A binder for the DUF2325 domain-containing protein from Eubacteriales has to deal with a chemically mixed site. Aromatic side chains project from a helix and a neighboring strand, with polar and charged groups around them. Covering the rings sheds water, but each polar group buried along the way needs a new partner.

Target sequence: MKKAIAAKRITIVGGNENWVKKLRQEFPNWKFVSASVSSTVDNMSILKAERVILFTDTLGHSNYYKFMQTIQSHHIPFSFLHGVNIERNIIQIYDDIFEKR

Starting nanobody sequence: QVQLQESGGGLVQAGGSLRLSCAASGSISSFKFVGWYRQAPGKQRELVAVINDGGTNYADSVKGRFTISRDNAKNTVYLQMDSLRPEDTAVYYCNAAEGFYRTDNYWGQGTQVTVSS

The two are predicted to dock like this:
């Protein structure tokens, strides 16, 4: 499960600091973007992503506007995540990539 | 599955007003992010306005002229467009994201707005 998604170009937007540290250790090749700041480098990580994962617990509506402009304008696949349980979040990301509802 | 249907588009003179409606076949209140996008011919789709539980946000080009609102009892989202300009000419799309499923992302078919000078 972890190996299958580790090779995917995933961009994570948001999440609390401790959660992001743990996820970055598990998936060092994924890109991690702060929900509070948007930049040209962050836009390139989103544009090149196979999927963008947004942690809505850390998104305000002005931050939503900035990220969703790029995502929806370029038809980039995305999904939302909640919570701080790493193992559950990994399962949810796997399901988003490989198993459609 | 949720279906979104826009209405209220049409031809209007510059300086005029239109009100767009987006009717949802299901509960619009279940979506965390609801908004309006527009796309002019040959241009990229542009986010115009978004509404969520924390408030509203607008593109700089429409601030002060456009107002997004919703009526959860009617499962309808509105875009009030005032002081219209020729550059507002576009197909306007309703969008609803993050509903019951984390991957939920629904679009309407669009409604044409044409602003003549």
């Amino acid at each position: 499960m972890k190996k299958a998604i580790a090779a995917k170009r995933i961009t994570i937007v948001g999440g609390n600091e401790n959660w992001v540290k743990k996820l970055r250790q598990e998936f060092p090749n994924w890109k991690f973007v702060s929900a509070s700041v948007s930049s040209t480098v962050d836009n390139m990580s989103i544009l090149k992503a196979e999927r963008v994962i947004l942690f809505t617990d850390t998104l305000g509506h002005s931050n939503y506007y900035k990220f969703m402009q790029t995502i929806q304008s370029h038809h980039i696949p995305f999904s939302f995540l909640h919570g701080v349980n790493i193992e559950r979040n990994i399962i949810q990301i796997y399901d988003d990539i490989f198993e459609k509802r | 599955q949720v279906q979104l249907q826009e209405s209220g588009g049409g031809l209007v003179q510059a300086g005029g007003s239109l009100r767009l409606s987006c009717a949802a076949s299901g509960s619009i209140s279940s979506f965390k992010f609801v908004g309006w996008y527009r796309q002019a011919p040959g241009k990229q789709r542009e986010l115009v306005a978004v509404i969520n539980d924390g408030g509203t946000n607008y593109a700089d080009s429409v601030k002060g002229r456009f107002t997004i609102s919703r009526d959860n009892a009617k499962n309808t989202v509105y875009l009030q467009m005032d002081s219209l300009r020729p550059e507002d000419t576009a197909v306007y799309y309703c969008n609803a994201a993050e509903g019951f499923y984390r991957t939920d992302n629904y679009w309407g078919q669009g409604t044409q707005v044409t602003v003549s000078s």

Every structure and binding outcome here comes from computation, with nothing measured. Residues are numbered sequentially along each chain, without an antibody numbering scheme.

In the starting model, the nanobody's CDR2 lies against target His61, Tyr64 and Tyr65, its framework meets the same helix through to His74, and CDR3 reaches target Phe78, Phe80 and Asp96. Each mutant is compared with the parent, the best design up to that point. Substitutions always refer to the binder.

The first mutant combines G99P and T103G in CDR3. Gly99 has no steady contact, while Thr103 rests on target Asp96. It ranks far below the parent, and no reliable pose emerges. Proline restricts a backbone and glycine loosens it, so either could disturb the loop.

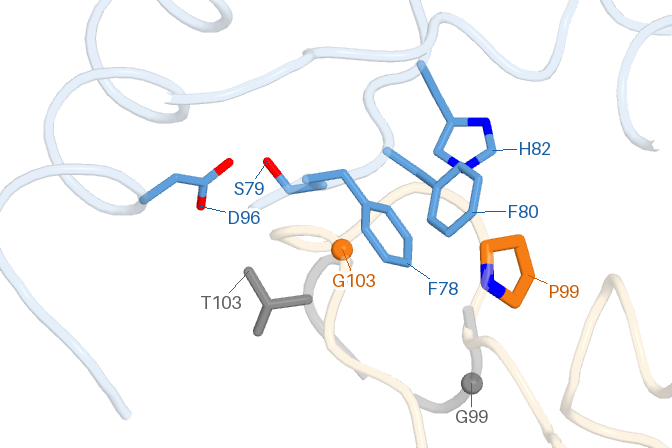
G99P and T103G overlaid on the parent's pose near target Phe78, Phe80 and Asp96, with old side chains gray, new ones orange and target residues blue. Dashes in these pictures mark polar contacts in a single prediction; the text goes by what most predictions agree on, which may be fewer bonds.

A59Y in CDR2 comes with N95H in CDR3. Ala59 grazes target Tyr65, and Asn95 grazes target Tyr64 and Gln72. The predicted effect is strongly negative, with no trustworthy binding mode. Both substitutions add rings where there may be little room.

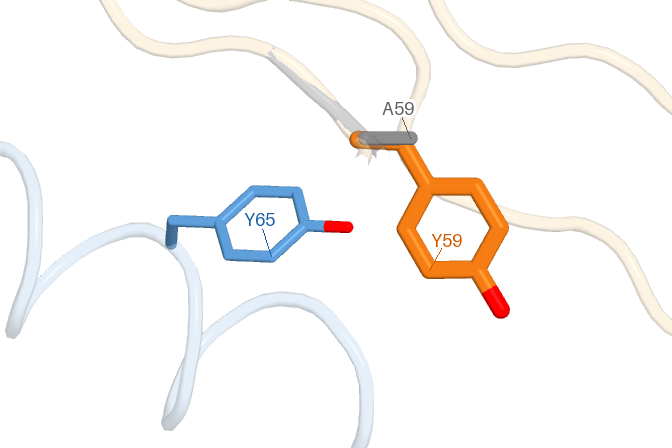
A59Y overlaid on the parent's pose beside target Tyr65.

Next are G54S and A97Y. Gly54 in CDR2 just reaches target His61, and Ala97 in CDR3 sits against target Phe80. This pair is predicted to destabilize the complex severely, leaving its arrangement uncertain. Tyrosine may be too large for alanine's space, although the serine could also contribute.

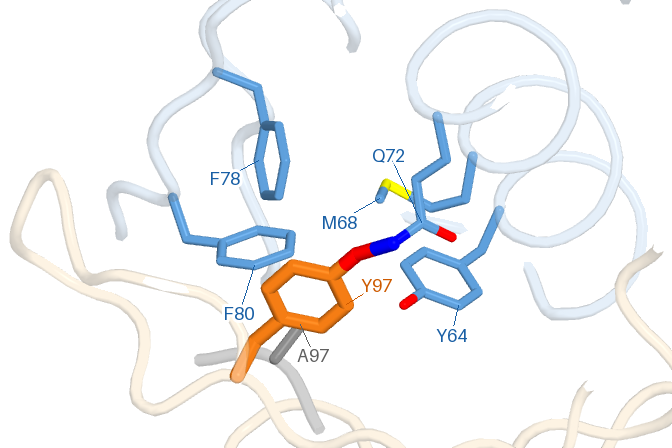
A97Y among target Tyr64, Phe78 and Phe80.

F33I alters a CDR1 ring that touches target Tyr64 and Phe80, while G55N replaces a CDR2 glycine that skims target His61. The mutant scores far below the parent and cannot be placed with confidence. Isoleucine may fit poorly between the rings, or CDR2 may need glycine's flexibility.

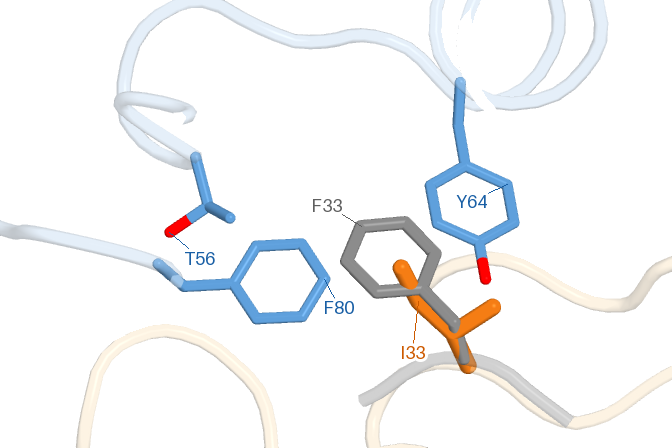
F33I overlaid on the parent's pose near target Tyr64 and Phe80.

F33L and G55A revisit Phe33, against target Tyr64 and Phe80, and Gly55, near target His61. The result is computed to be highly unfavorable, again without a dependable pose. Leucine's different branching does not rescue the pair, but both mutants also lose Gly55, so the cause stays open.

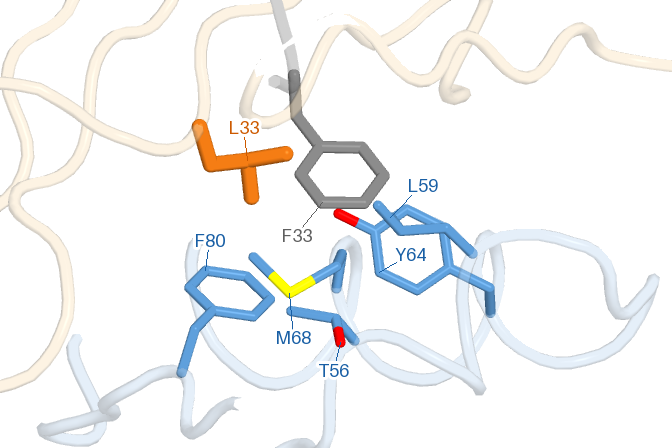
F33L near target Tyr64, Met68 and Phe80.

F33I now accompanies T103N, changing the residues that meet target Tyr64 and Phe80 on one side and Asp96 on the other. This mutant ranks much lower, and its pose is unresolved. Gly55 is intact here, so its loss cannot explain all three results involving Phe33.

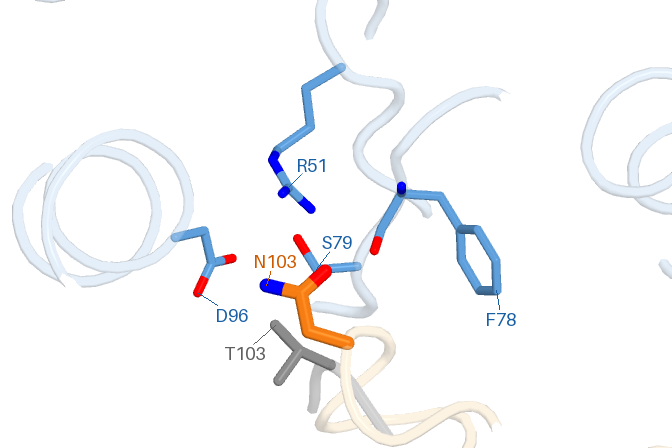
T103N overlaid on the parent's pose near target Phe78, Ser79 and Asp96.

Y101G and T103G remove two CDR3 side chains: Tyr101, which lies on target Arg101, and Thr103, on target Asp96. The predicted effect is large and negative. No convincing complex forms in the model, plausibly because the loop loses both contact surface and stiffness.

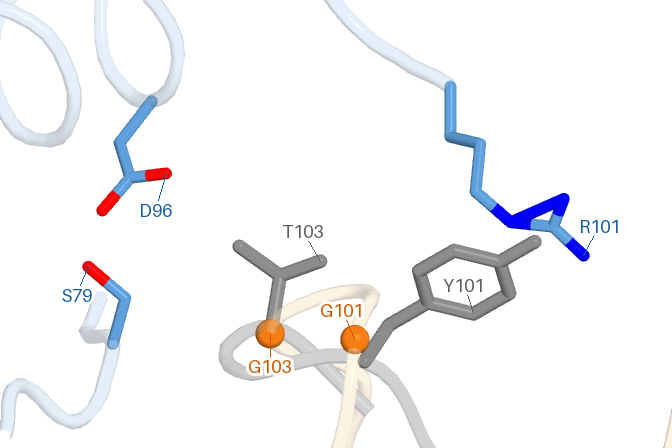
Y101G and T103G overlaid on the parent's pose beside target Ser79, Asp96 and Arg101.

K32M in CDR1 is paired with N52R in CDR2. Lys32 has a glancing contact with target Thr56, and Asn52 leans on target His61. The mutant ranks higher and becomes the parent. Met32 packs against target Thr56 and Phe80, whereas Arg52 only brushes target Gly60, His61 and Tyr64. The pose shifts, bringing binder Phe100 onto target Phe80, Leu81 and His82, while binder Leu47, Val50 and Glu98 give up contacts. Better nonpolar coverage around target Phe80 may explain the gain, though neither substitution is tested alone.

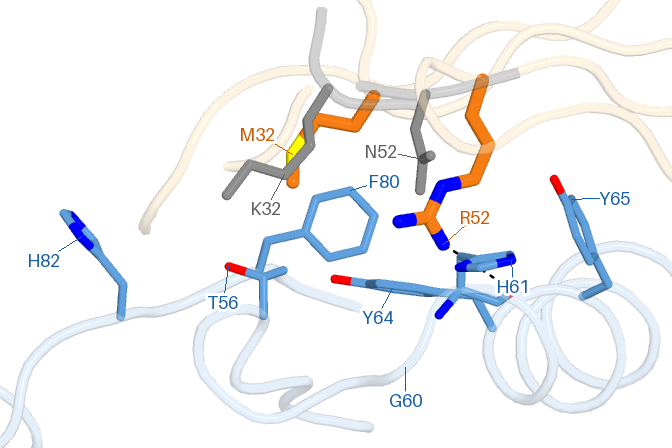
K32M and N52R with target Thr56, His61, Tyr64 and Phe80.

In this new pose, N57Y changes a CDR2 residue touching target Tyr65, and A97V a CDR3 residue touching target Phe78 and Phe80. Together they are predicted to stabilize the complex, and both are carried forward. The new side chains keep the same partners, although binder Met32 leaves target Thr56. A ring beside a tyrosine and a modestly larger hydrophobe beside two phenylalanines probably fill the space better.

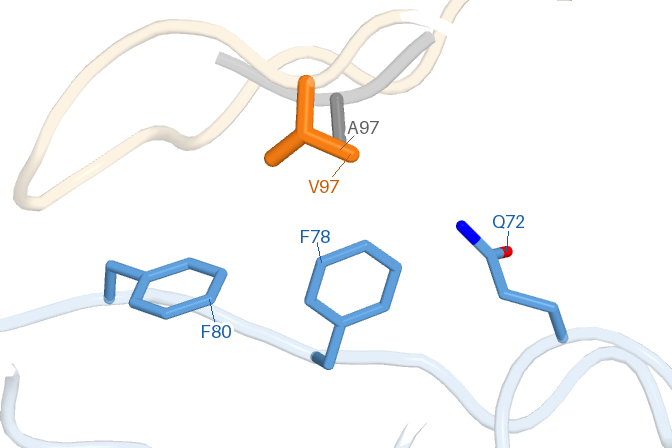
A97V beside target Gln72, Phe78 and Phe80.

M32Q and T103L follow. Met32 covers target Phe80. Thr103 now lies along target Phe78, Ser79 and Phe80, hydrogen bonding to the Phe80 backbone and, through its own backbone, to target Arg101. The mutant scores well below the parent. Gln32 finds no steady partner, and Leu103 keeps the packing without the hydrogen bonds. Binder Tyr101 also loses its backbone bond to target Phe80, suggesting that nonpolar bulk cannot replace polar pairing along this strand.

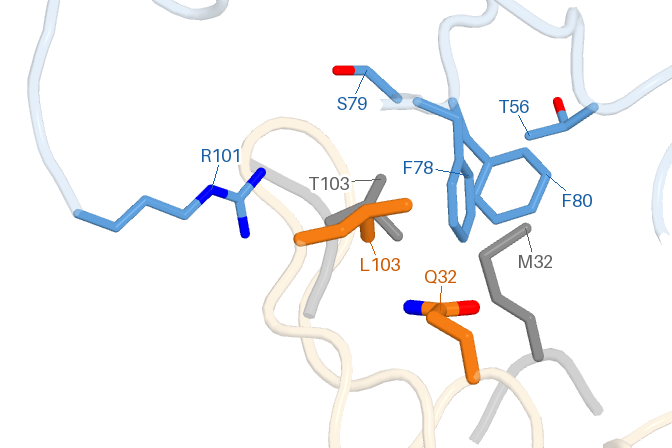
M32Q and T103L near target Thr56, Phe78, Ser79 and Phe80.

D53S alters a CDR2 residue with no regular target contact, and G99P one that lightly touches target Phe80. The change is computed to be unfavorable. Ser53 remains unengaged. Pro99 settles on target Phe80, but binder Met32 and Phe100 both lose that ring, so the proline may gain one contact at its neighbors' expense.

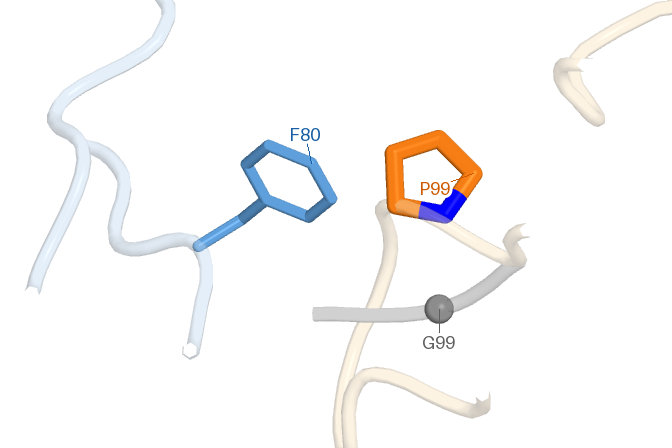
G99P beside target Phe80.

G99P returns with Y101G. Gly99 skirts target Phe80, while Tyr101 pairs backbone to backbone with it, packs against target Leu81, Gln92 and Asp95, and hydrogen bonds to Asp95. The mutant ranks lower. Gly101 merely grazes target His82, and Pro99 again takes over target Phe80 from binder Met32 and Phe100. That repeated pattern points to the proline, probably compounded by the missing tyrosine.

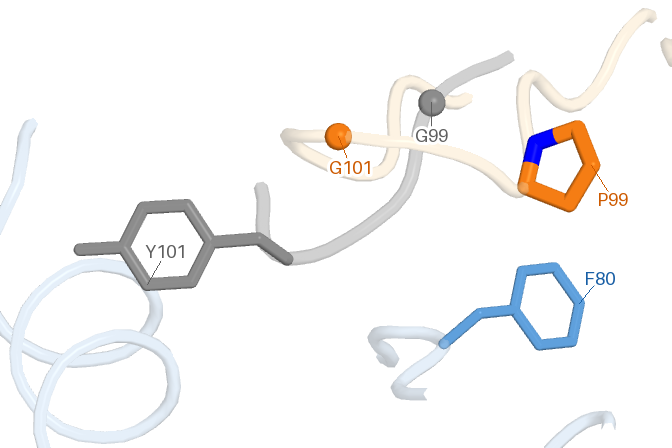
Y101G and G99P near target Phe80, with the parent overlaid on the mutant's pose.

Y101G and T103G are tried again in the current parent, where both residues hydrogen bond to the target Phe80 backbone. The predicted effect is negative. Gly101 retains its bond, and Gly103 forms a backbone bond with target Phe78, but their side-chain contacts vanish and binder Phe100 leaves target Thr56 and Phe80. Backbone pairing alone appears insufficient.

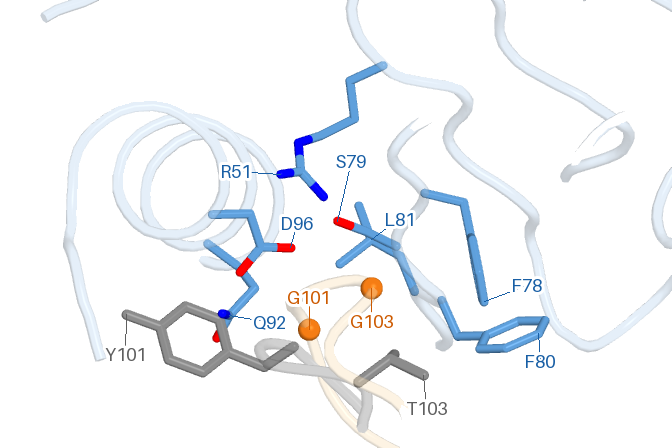
Y101G and T103G along target Phe78, Ser79, Phe80 and Leu81.

Another mutant joins E98S to T103G. Glu98 in CDR3 has no lasting contact, whereas Thr103 holds the target strand from Phe78 to Phe80. It scores below the parent. Both new residues make only faint contacts, and binder Phe100 slips off target Phe80. Losing the threonine is the likelier cause, since it had more to lose.

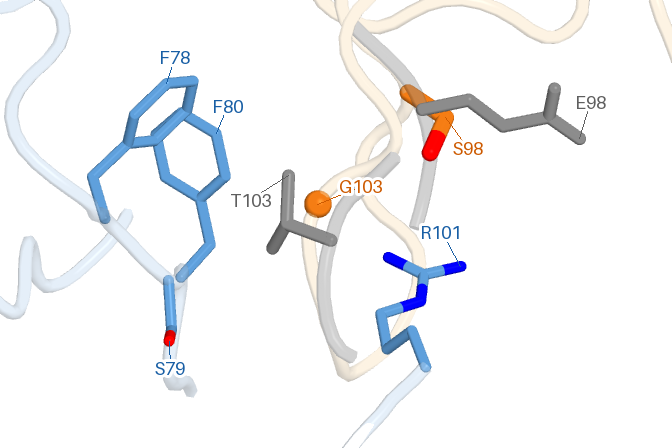
E98S and T103G near target Phe78, Phe80 and Arg101.

Y101H and N105H place two histidines in CDR3. Tyr101 bridges target Phe80 and Asp95, and Asn105 hydrogen bonds to target Gln72 while resting on Phe78. The pair is predicted to destabilize the complex greatly, and no credible pose remains. Histidine may be too short to replace the tyrosine and too bulky to replace the asparagine.

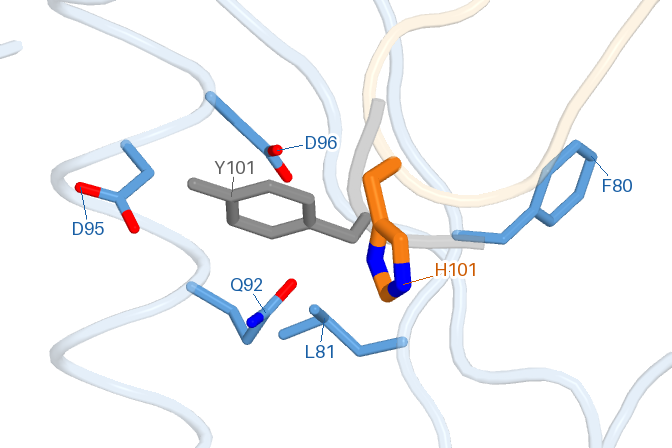
Y101H near target Phe80, Gln92 and Asp95.

V97I adds a carbon to a side chain touching target Phe78 and Phe80, and T103A trims the threonine bonded to that strand. This combination ranks below the parent. Ile97 contacts only Phe78, while Ala103 packs on both rings without hydrogen bonds. Valine may be near the size limit, though the missing hydroxyl could explain the result by itself.

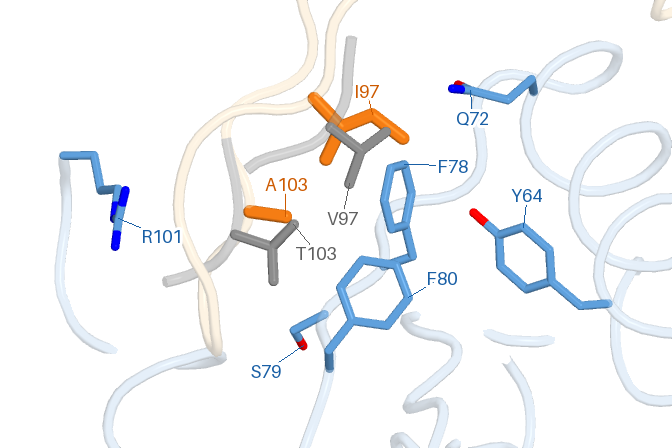
V97I and T103A beside target Phe78, Ser79 and Phe80.

F33D and D104K both alter charge. Phe33 lies against target Tyr64 and Phe80, and Asp104 in CDR3 forms a salt bridge with target Arg101. The mutant scores above the parent and replaces it. Asp33 packs on target Tyr64 and hydrogen bonds to it, something isoleucine and leucine side chains could not offer, although those were tried in a different parent. Lys104 sits near the like charge of target Arg101, and binder Arg102 gains contact with target Glu99. The new hydrogen bond may help, but the contacts do not explain why trading a salt bridge for repulsion is tolerated.

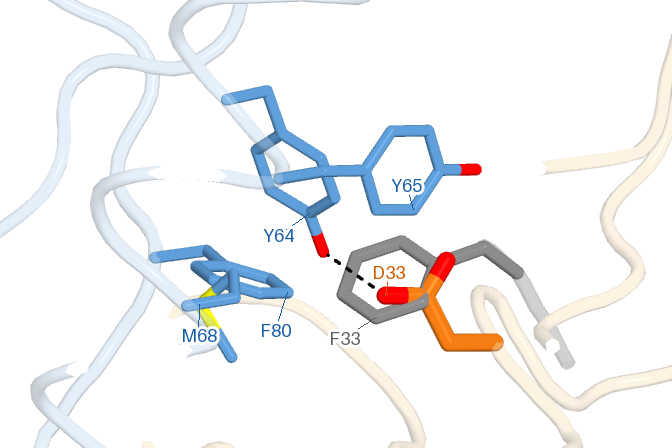
F33D near target Tyr64, Tyr65 and Phe80.

Y101T and T103D change the tyrosine bonded to target Phe80 and Asp95 and the threonine lying along target Phe78 to Phe80. The outcome is computed to be strongly unfavorable. Thr101 scarcely reaches target Gln92. Asp103 still bonds to the target Phe80 backbone but loses target Phe78 and Arg101. Binder Asp33 gains a hydrogen bond to target Tyr65, apparently too little to offset the loosened CDR3.

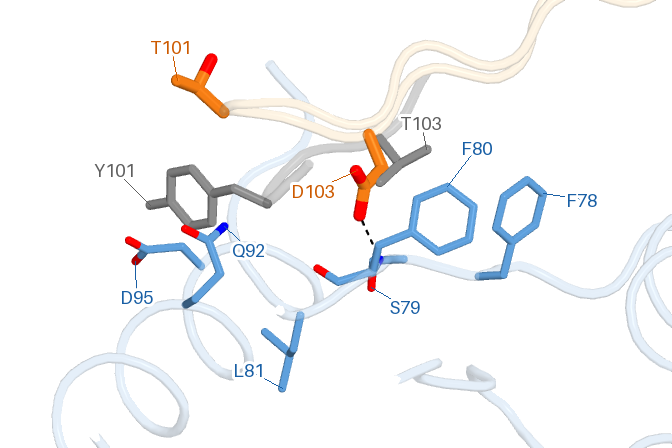
Y101T and T103D with target Phe78, Phe80, Gln92 and Asp95.

The best design overall carries K32M, F33D, N52R, N57Y, A97V and D104K. It ranks far higher than the start, with moderate confidence in its predicted interface.

Final nanobody sequence: QVQLQESGGGLVQAGGSLRLSCAASGSISSFMDVGWYRQAPGKQRELVAVIRDGGTYYADSVKGRFTISRDNAKNTVYLQMDSLRPEDTAVYYCNAVEGFYRTKNYWGQGTQVTVSS

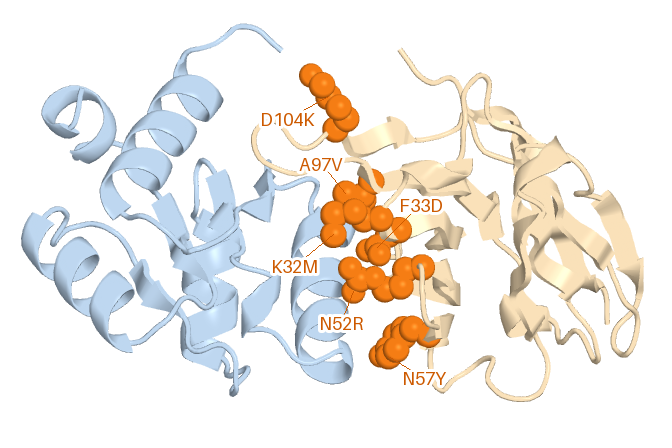
The final complex, with the target pale blue, the binder pale orange and side chains that differ from the start as orange spheres.

The predictions favor nonpolar coverage of target Phe78 and Phe80, supplied by binder Met32, a compact Val97 and an aromatic Phe100. They also favor hydrogen bonds along that strand. Binder Tyr101 pairs with its backbone while reaching target Asp95, and Thr103 combines a hydroxyl with close packing. Every mutant replacing either ranks lower, though always with a second substitution present.

On the target helix, the favored design sets binder Tyr57 against Tyr65, and the polar Asp33 and Arg52 against Tyr64. Binder Asn95 and Asn105 hydrogen bond to target Gln72, backed by framework Tyr37 and Trp107, while binder Arg102 forms a salt bridge with target Glu99. Lys104 has no demonstrated benefit of its own. Within the limits of paired substitutions, the predictions argue against proline at binder position 99, anything larger than valine at 97, and glycines that strip CDR3 of the side chains holding the strand.